Nanobody design against the flagellar secretion chaperone FliS

Target, FliS from Thermoleophilia: MATYAGNQSAAYKQQSILTAPPGRLVVMLYDGCLRFLFQSAYAMREGDRRQSQDRMRRAEAIIDELTVTLDHDRGGEIASRLQGIYAFCRRHLMEAAAEQDPTKIEEVSELLSELREAWAEIAGSEA

Starting nanobody: EVQLLESGGGEVQPGGSLRLSCAASGFTLSKYHMSWYRQAPGKQREWVSTILKYGFTLYAESVKGRFTISRDNAKNTLYLQMSSLRAEDTAVYYCAREGLSTWLLGNESAGVWGQGTLVTVKP

Modelled complex:
Amino acid sequence: MATYAGNQSAAYKQQSILTAPPGRLVVMLYDGCLRFLFQSAYAMREGDRRQSQDRMRRAEAIIDELTVTLDHDRGGEIASRLQGIYAFCRRHLMEAAAEQDPTKIEEVSELLSELREAWAEIAGSEA
Amino acid sequence: EVQLLESGGGEVQPGGSLRLSCAASGFTLSKYHMSWYRQAPGKQREWVSTILKYGFTLYAESVKGRFTISRDNAKNTLYLQMSSLRAEDTAVYYCAREGLSTWLLGNESAGVWGQGTLVTVKP
């Protein structure tokens, strides 16, 4: 499908080409991840390390699911870009926990919010 | 006025190196995601590398290990250090200010672009 057009934008707009789940489900995963990140950063600022770690672990599990479901064969370079971004998010959250730096959690949230909006535009879902 | 001005292109032999510069004016470069793209004659413009405003870098597979994107926030300038150059790297190189949605969609109409600088790899 995307190979005939030769255009990654066209392949990307058919969400099943970049990930196994439909784009609406991808947006829902982003929303869940963002809620867990908010809760993690909030708990960290309150000094509740156990709650912060628990919420961060839940956010990380969603990032891992997003990474594993990327379709590199059909998604091409855009899938590789997303994989790199997700890898950065994971490293940044690890550093946030090691340093107890909630601003790093919030930076990951900002990045994922930008991506969420891109997915929402493609899926035609309400943001 | 928001502007990007590339420089540093030229002719180089295979295996050689060049450093491209992109001077930004009218905005603070470090507050945006910044990219390099290239376009060979008769071909579509292709993404080369991105540096996120958070400092993280990403590269196209064709340039990984050979090219390094960086920035100097004090000079408001983006760089692309190119090494181990090959004939297929011959292209006009453009810097661009990215939005991530534009980057994911591959839509060139949403960014701020420079005028480009020509790199020719030729024996």

The site lay on the target's helices. The binder's CDR3 set Leu100, Trp103 and Leu104 against a largely hydrophobic surface including target Ile78, Leu82, Ile85 and Leu115, while binder His33 in CDR1 and Lys53 and Tyr54 in CDR2 met an acidic patch of target Glu107, Glu110 and Glu114. Numbering is sequential along each chain, with no antibody scheme. All structures and outcomes here are model predictions, and experiments might show something different.

Trial 1 changed binder serine 101 and tryptophan 103 to aspartate and leucine 104 to isoleucine, and ranked lower than the starting design. Trp103 had lain against target Arg81 and Ile85, and Ser101 against Ala118. The variant could not be placed reliably, but two acids probably suited this mostly nonpolar surface poorly.

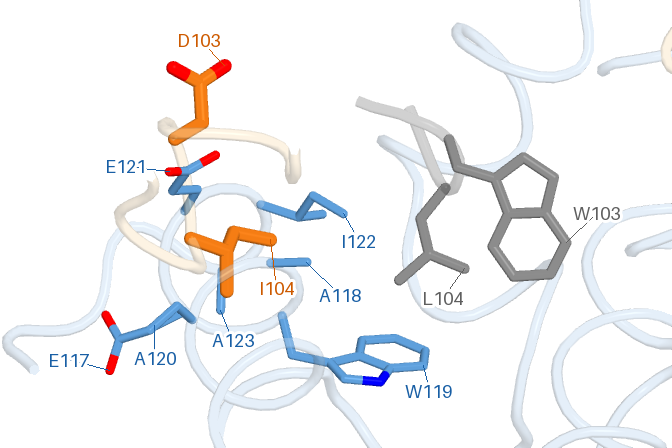
Leucine 104 to isoleucine and tryptophan 103 to aspartate, overlaid on the earlier pose, with old side chains gray, new ones orange and target residues, including Ala118 and Trp119, blue. Throughout, dashed lines are the polar contacts of just the one model drawn; some don't hold up in repeat predictions, and the text doesn't count them.

Trial 2 combined histidine 33 to phenylalanine, glutamate 98 and leucine 104 to isoleucine, and leucine 105 to threonine. It ranked far lower than the start, with no dependable pose. Phenylalanine cannot make His33's hydrogen bond to target Glu114, one possible cost among several.

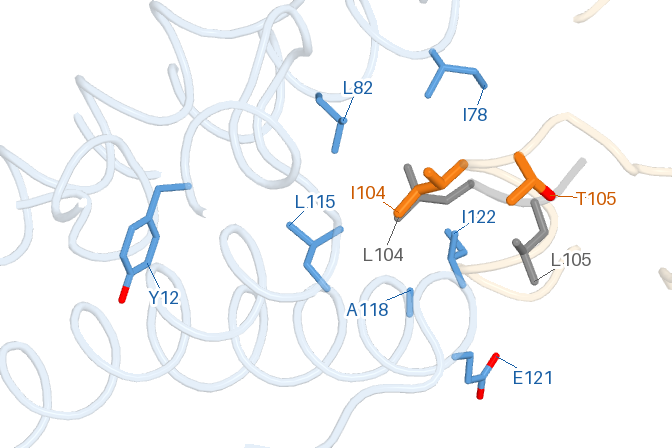
Leucine 104 to isoleucine and leucine 105 to threonine, with target Ile78, Leu82 and Ile122.

In trial 3, leucine 52, lysine 53 and leucine 104 went to tyrosine, and leucine 105 to threonine. This ranked far lower than the start, and its placement was uncertain. Lys53's salt bridges to target Glu110 and Glu114 were no longer possible, and the rings may have crowded spaces that had held leucines.

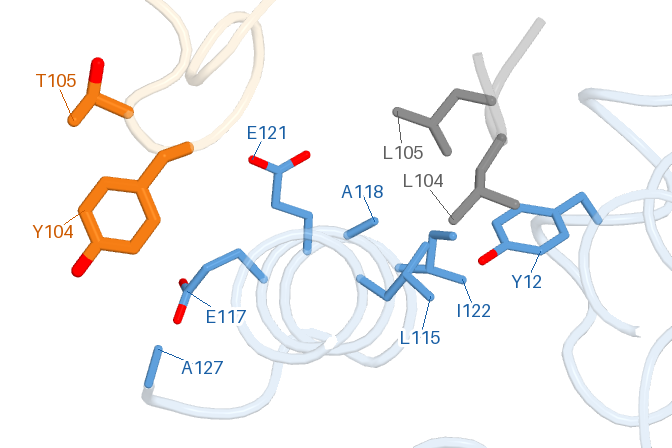
Leucine 104 to tyrosine and leucine 105 to threonine, overlaid on the earlier pose, with target Tyr12, Ala118 and Ile122.

Trial 4 took histidine 33 to glycine, lysine 53 and leucine 58 to phenylalanine, and leucine 105 to glutamate, ranking far lower than the start. No clear pose emerged. Removing both polar partners of target Glu114 plausibly hurt, as might placing a charge where Leu105 had met target Tyr12 and Ile122.

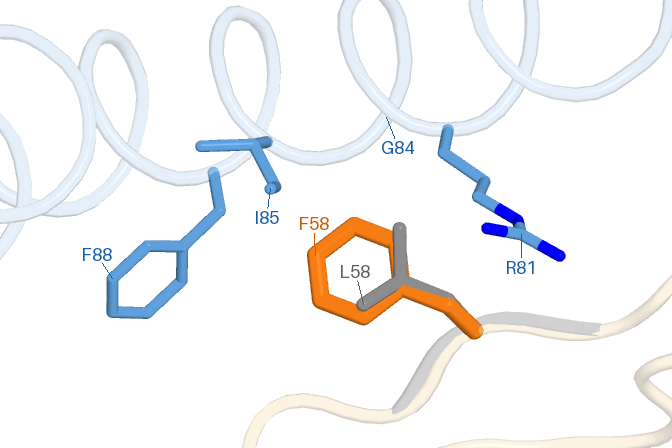
Leucine 58 to phenylalanine, overlaid on the earlier pose, with target Gly84, Ile85 and Phe88.

Tyrosine 54 to phenylalanine, with leucine 104 and glycine 106 to tyrosine, made trial 5, which ranked lower than the start. Its contacts were unresolved. Tyrosine may have been too bulky for Leu104's place beside target Ile78 and Leu82, and losing glycine may have restricted the loop.

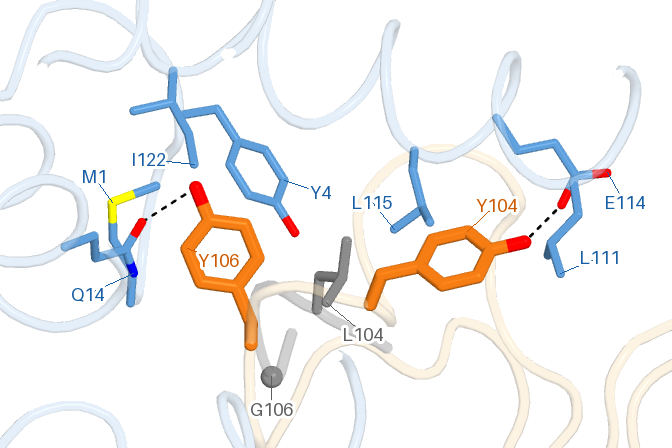
Leucine 104 and glycine 106 to tyrosine, with target Gln14, Leu115 and Ile122.

Trial 6 joined tyrosine 54 to phenylalanine with leucine 105 to threonine and alanine 110 to tyrosine. It ranked higher and became the running best. Phe54 gave up a hydrogen bond to target Glu110 but kept the ring's packing, Thr105 only grazed the target, and binder Tyr110 made no lasting contact. The pose shifted: Leu52 reached target Ile85, Leu104 reached Ala118, and Leu100 gained a backbone hydrogen bond to Glu114. These gains may have outweighed losing Lys53's salt bridge to Glu114 and Trp103's backbone hydrogen bond to Arg81, though no single mutation could be credited.

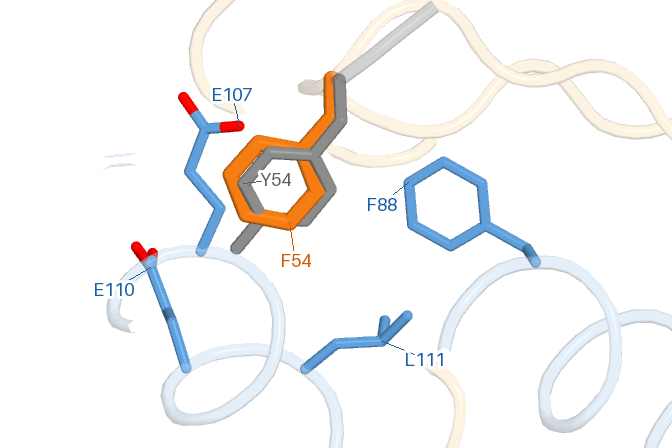
Tyrosine 54 to phenylalanine, with target Phe88, Glu107, Glu110 and Leu111.

Trial 7, leucine 104 to asparagine alone, ranked far lower than the running best. The leucine had rested against target Ala118 and Trp119, and the variant had no reliable pose. A polar amide of similar size probably could not replace that hydrophobic contact, since burying it sacrifices hydrogen bonds to water.

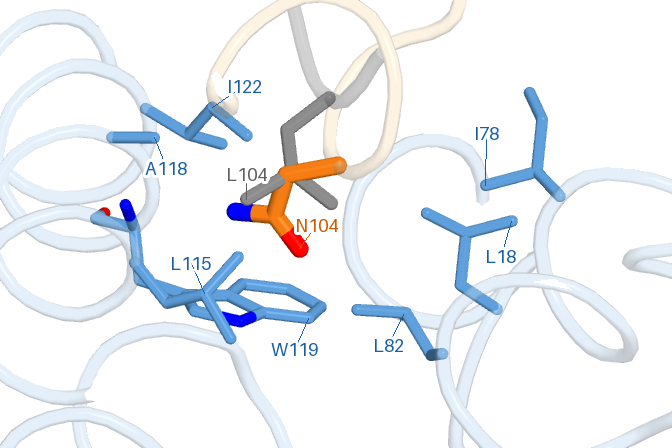
Leucine 104 to asparagine, with target Leu82, Ala118 and Trp119.

With binder lysine 53 and tyrosine 110 changed to arginine and phenylalanine 56 to methionine, trial 8 ranked far lower. The new contacts were uncertain. Arginine kept the charge that paired with target Glu110 but altered its geometry, while methionine removed an aromatic partner of target Phe88. Either could have mattered.

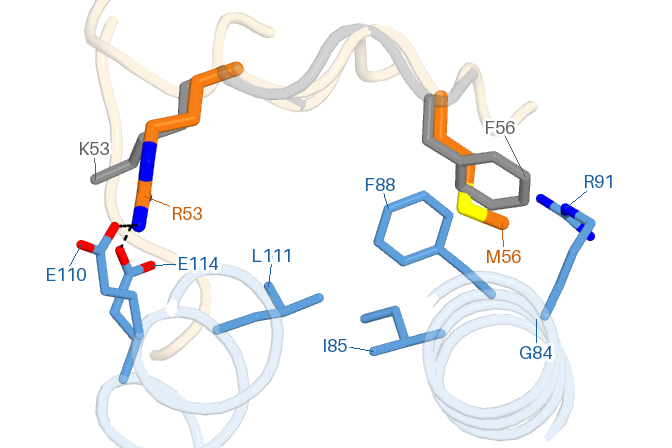
Phenylalanine 56 to methionine and lysine 53 to arginine, with target Phe88, Glu110 and Glu114.

Trial 9 changed leucine 104 to methionine and ranked lower. Met104 kept target Ala118 and Trp119 and added Leu82, but binder Leu52 and Leu58 lost target Ile85, and Phe54 lost Leu111. The longer side chain may have fitted at the expense of CDR2 packing.

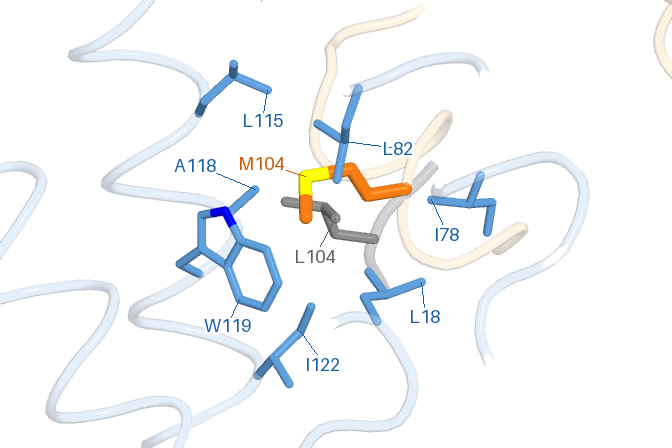
Leucine 104 to methionine, with target Leu82, Ala118 and Trp119.

Threonine 102 to serine, in trial 10, ranked higher and was carried forward. Neither residue touched the target consistently, and binder Phe54 lost contact with target Leu111, so the contacts did not explain the gain.

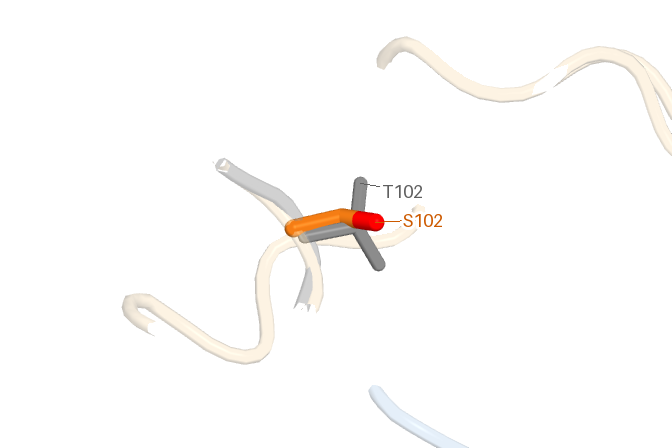
Threonine 102 to serine, with no target residue near enough to draw.

Trial 11 took leucine 52 to isoleucine and ranked higher, giving a new running best. Leu52 had touched target Ile85, Phe88 and Leu111, whereas Ile52 kept only Phe88 in this comparison. Binder Lys53 gained packing against target Glu110, and Phe56 traded target Arg91 for Gly84. Branching nearer the backbone may have helped seat these neighbours.

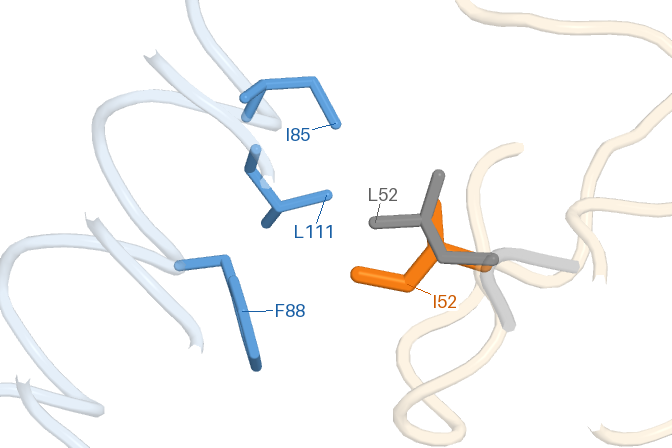
Leucine 52 to isoleucine, with target Ile85, Phe88 and Leu111.

Trial 12 returned isoleucine 52 to leucine and changed phenylalanine 54 to isoleucine and serine 101 to threonine. The result ranked far lower. In a shifted pose, Ile54 met target Phe88 instead of Glu107, Glu110 and Leu111, Leu100 lost its backbone hydrogen bond to Glu114, and Leu104 left Ala118. New polar contacts, including a hydrogen bond from Thr101 to target Glu121, apparently did not compensate.

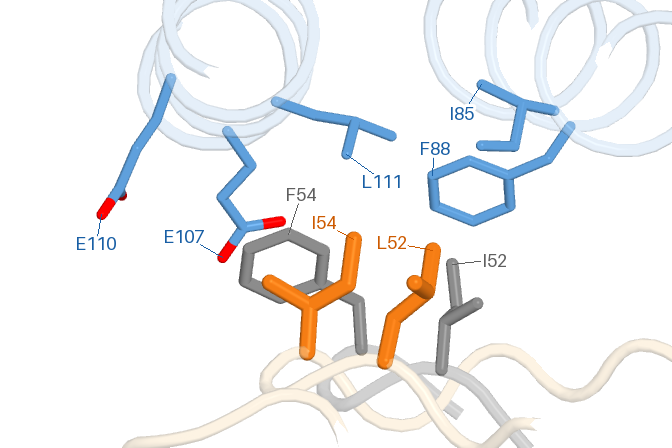
Phenylalanine 54 to isoleucine and isoleucine 52 to leucine, with target Phe88, Glu110 and Leu111.

Trial 13 changed only threonine 105 to serine and ranked far lower. Thr105 had by then settled against target Ala118, while Ser105 merely brushed Ala10. The pose moved, suggesting that threonine's methyl group helped hold CDR3 in position.

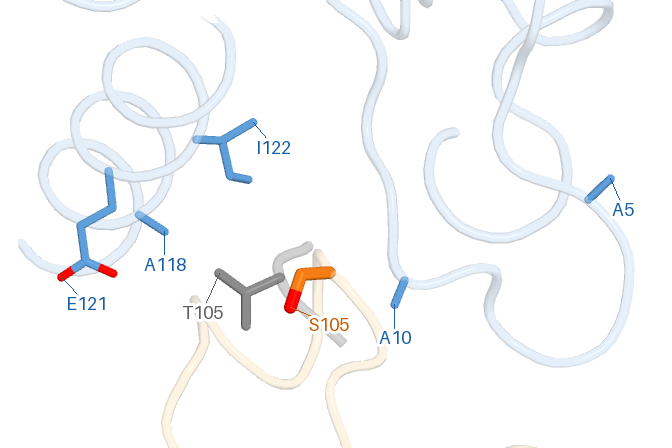
Threonine 105 to serine, with target Ala10, Ala118 and Glu121.

Trial 14 combined phenylalanine 56 to glycine, leucine 104 to valine, glutamate 108 to tyrosine and glycine 111 to threonine. It ranked higher, and all four mutations were kept. Val104 preserved contact with target Leu82, Ala118 and Trp119, and Leu100 gained target Ile85. Gly56 and Tyr108 only skimmed the target, and Thr111 made no stable contact. Smaller side chains at 56 and 104 may have allowed closer seating, but no mutation was isolated.

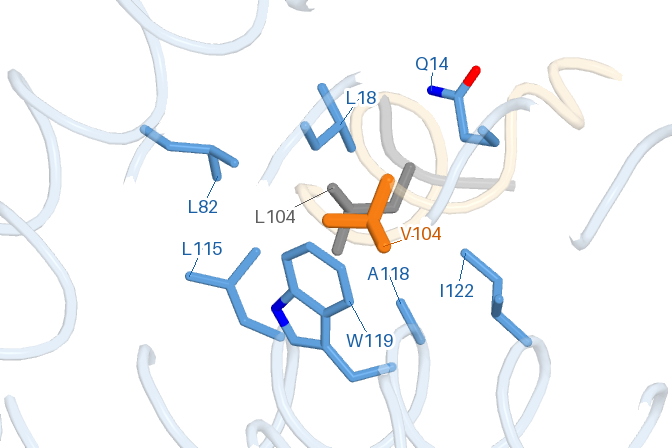
Leucine 104 to valine, with target Leu82, Ala118 and Trp119.

Serine 101 to valine, in trial 15, ranked about level with the running best and was not kept. Valine turned a glancing contact with target Ala118 into packing, with no evident benefit.

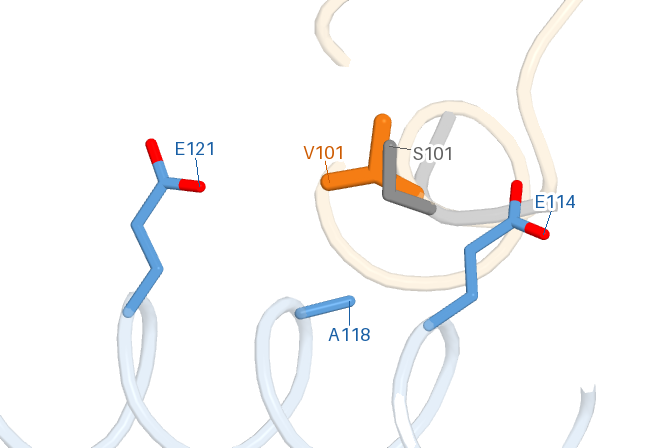
Serine 101 to valine, with target Glu114, Ala118 and Glu121.

The best design overall came from trial 14. It ranked far higher than the start and had a confidently predicted interface, carrying Ile52, Phe54, Gly56, Ser102, Val104, Thr105, Tyr108, Tyr110 and Thr111 as its mutations.

Final nanobody: EVQLLESGGGEVQPGGSLRLSCAASGFTLSKYHMSWYRQAPGKQREWVSTIIKFGGTLYAESVKGRFTISRDNAKNTLYLQMSSLRAEDTAVYYCAREGLSSWVTGNYSYTVWGQGTLVTVKP

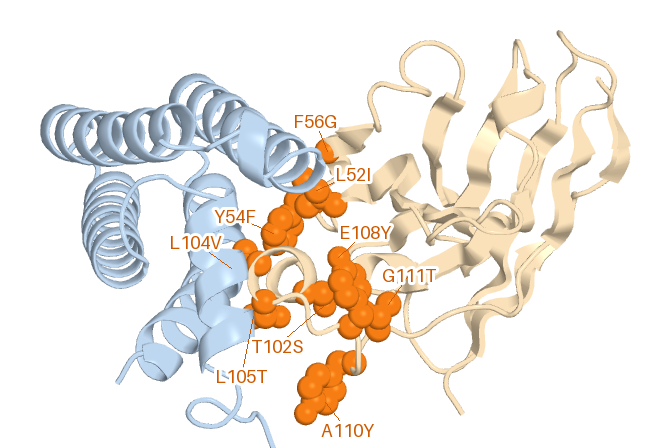
The whole final complex, with the target pale blue, the binder pale orange and side chains that differ from the start as orange spheres.

The predictions favored a hydrophobic CDR3 core: Leu100 against target Ile85, Leu111 and Leu115, Trp103 against Ile78, Arg81 and Ile85, a compact aliphatic residue at 104 against Leu82, Ala118 and Trp119, and Thr105 beside Ala118. In CDR2 they favored branched Ile52, which met target Ile85, Phe88 and Leu111 in the final model, an aromatic ring at 54, and Leu58 over target Gly84 and Ile85. Polar contacts completed the interface, with binder His33 bonded to target Glu114, Lys53 to Glu110, and framework Tyr37 to Arg81, against which Trp47 also lay.

The predictions disfavored asparagine or the longer methionine at 104, and serine at 105. Acids at 101, 103 or 105, tyrosine at 104, and replacements of His33 or Lys53 also looked best avoided, although those appeared only alongside other mutations.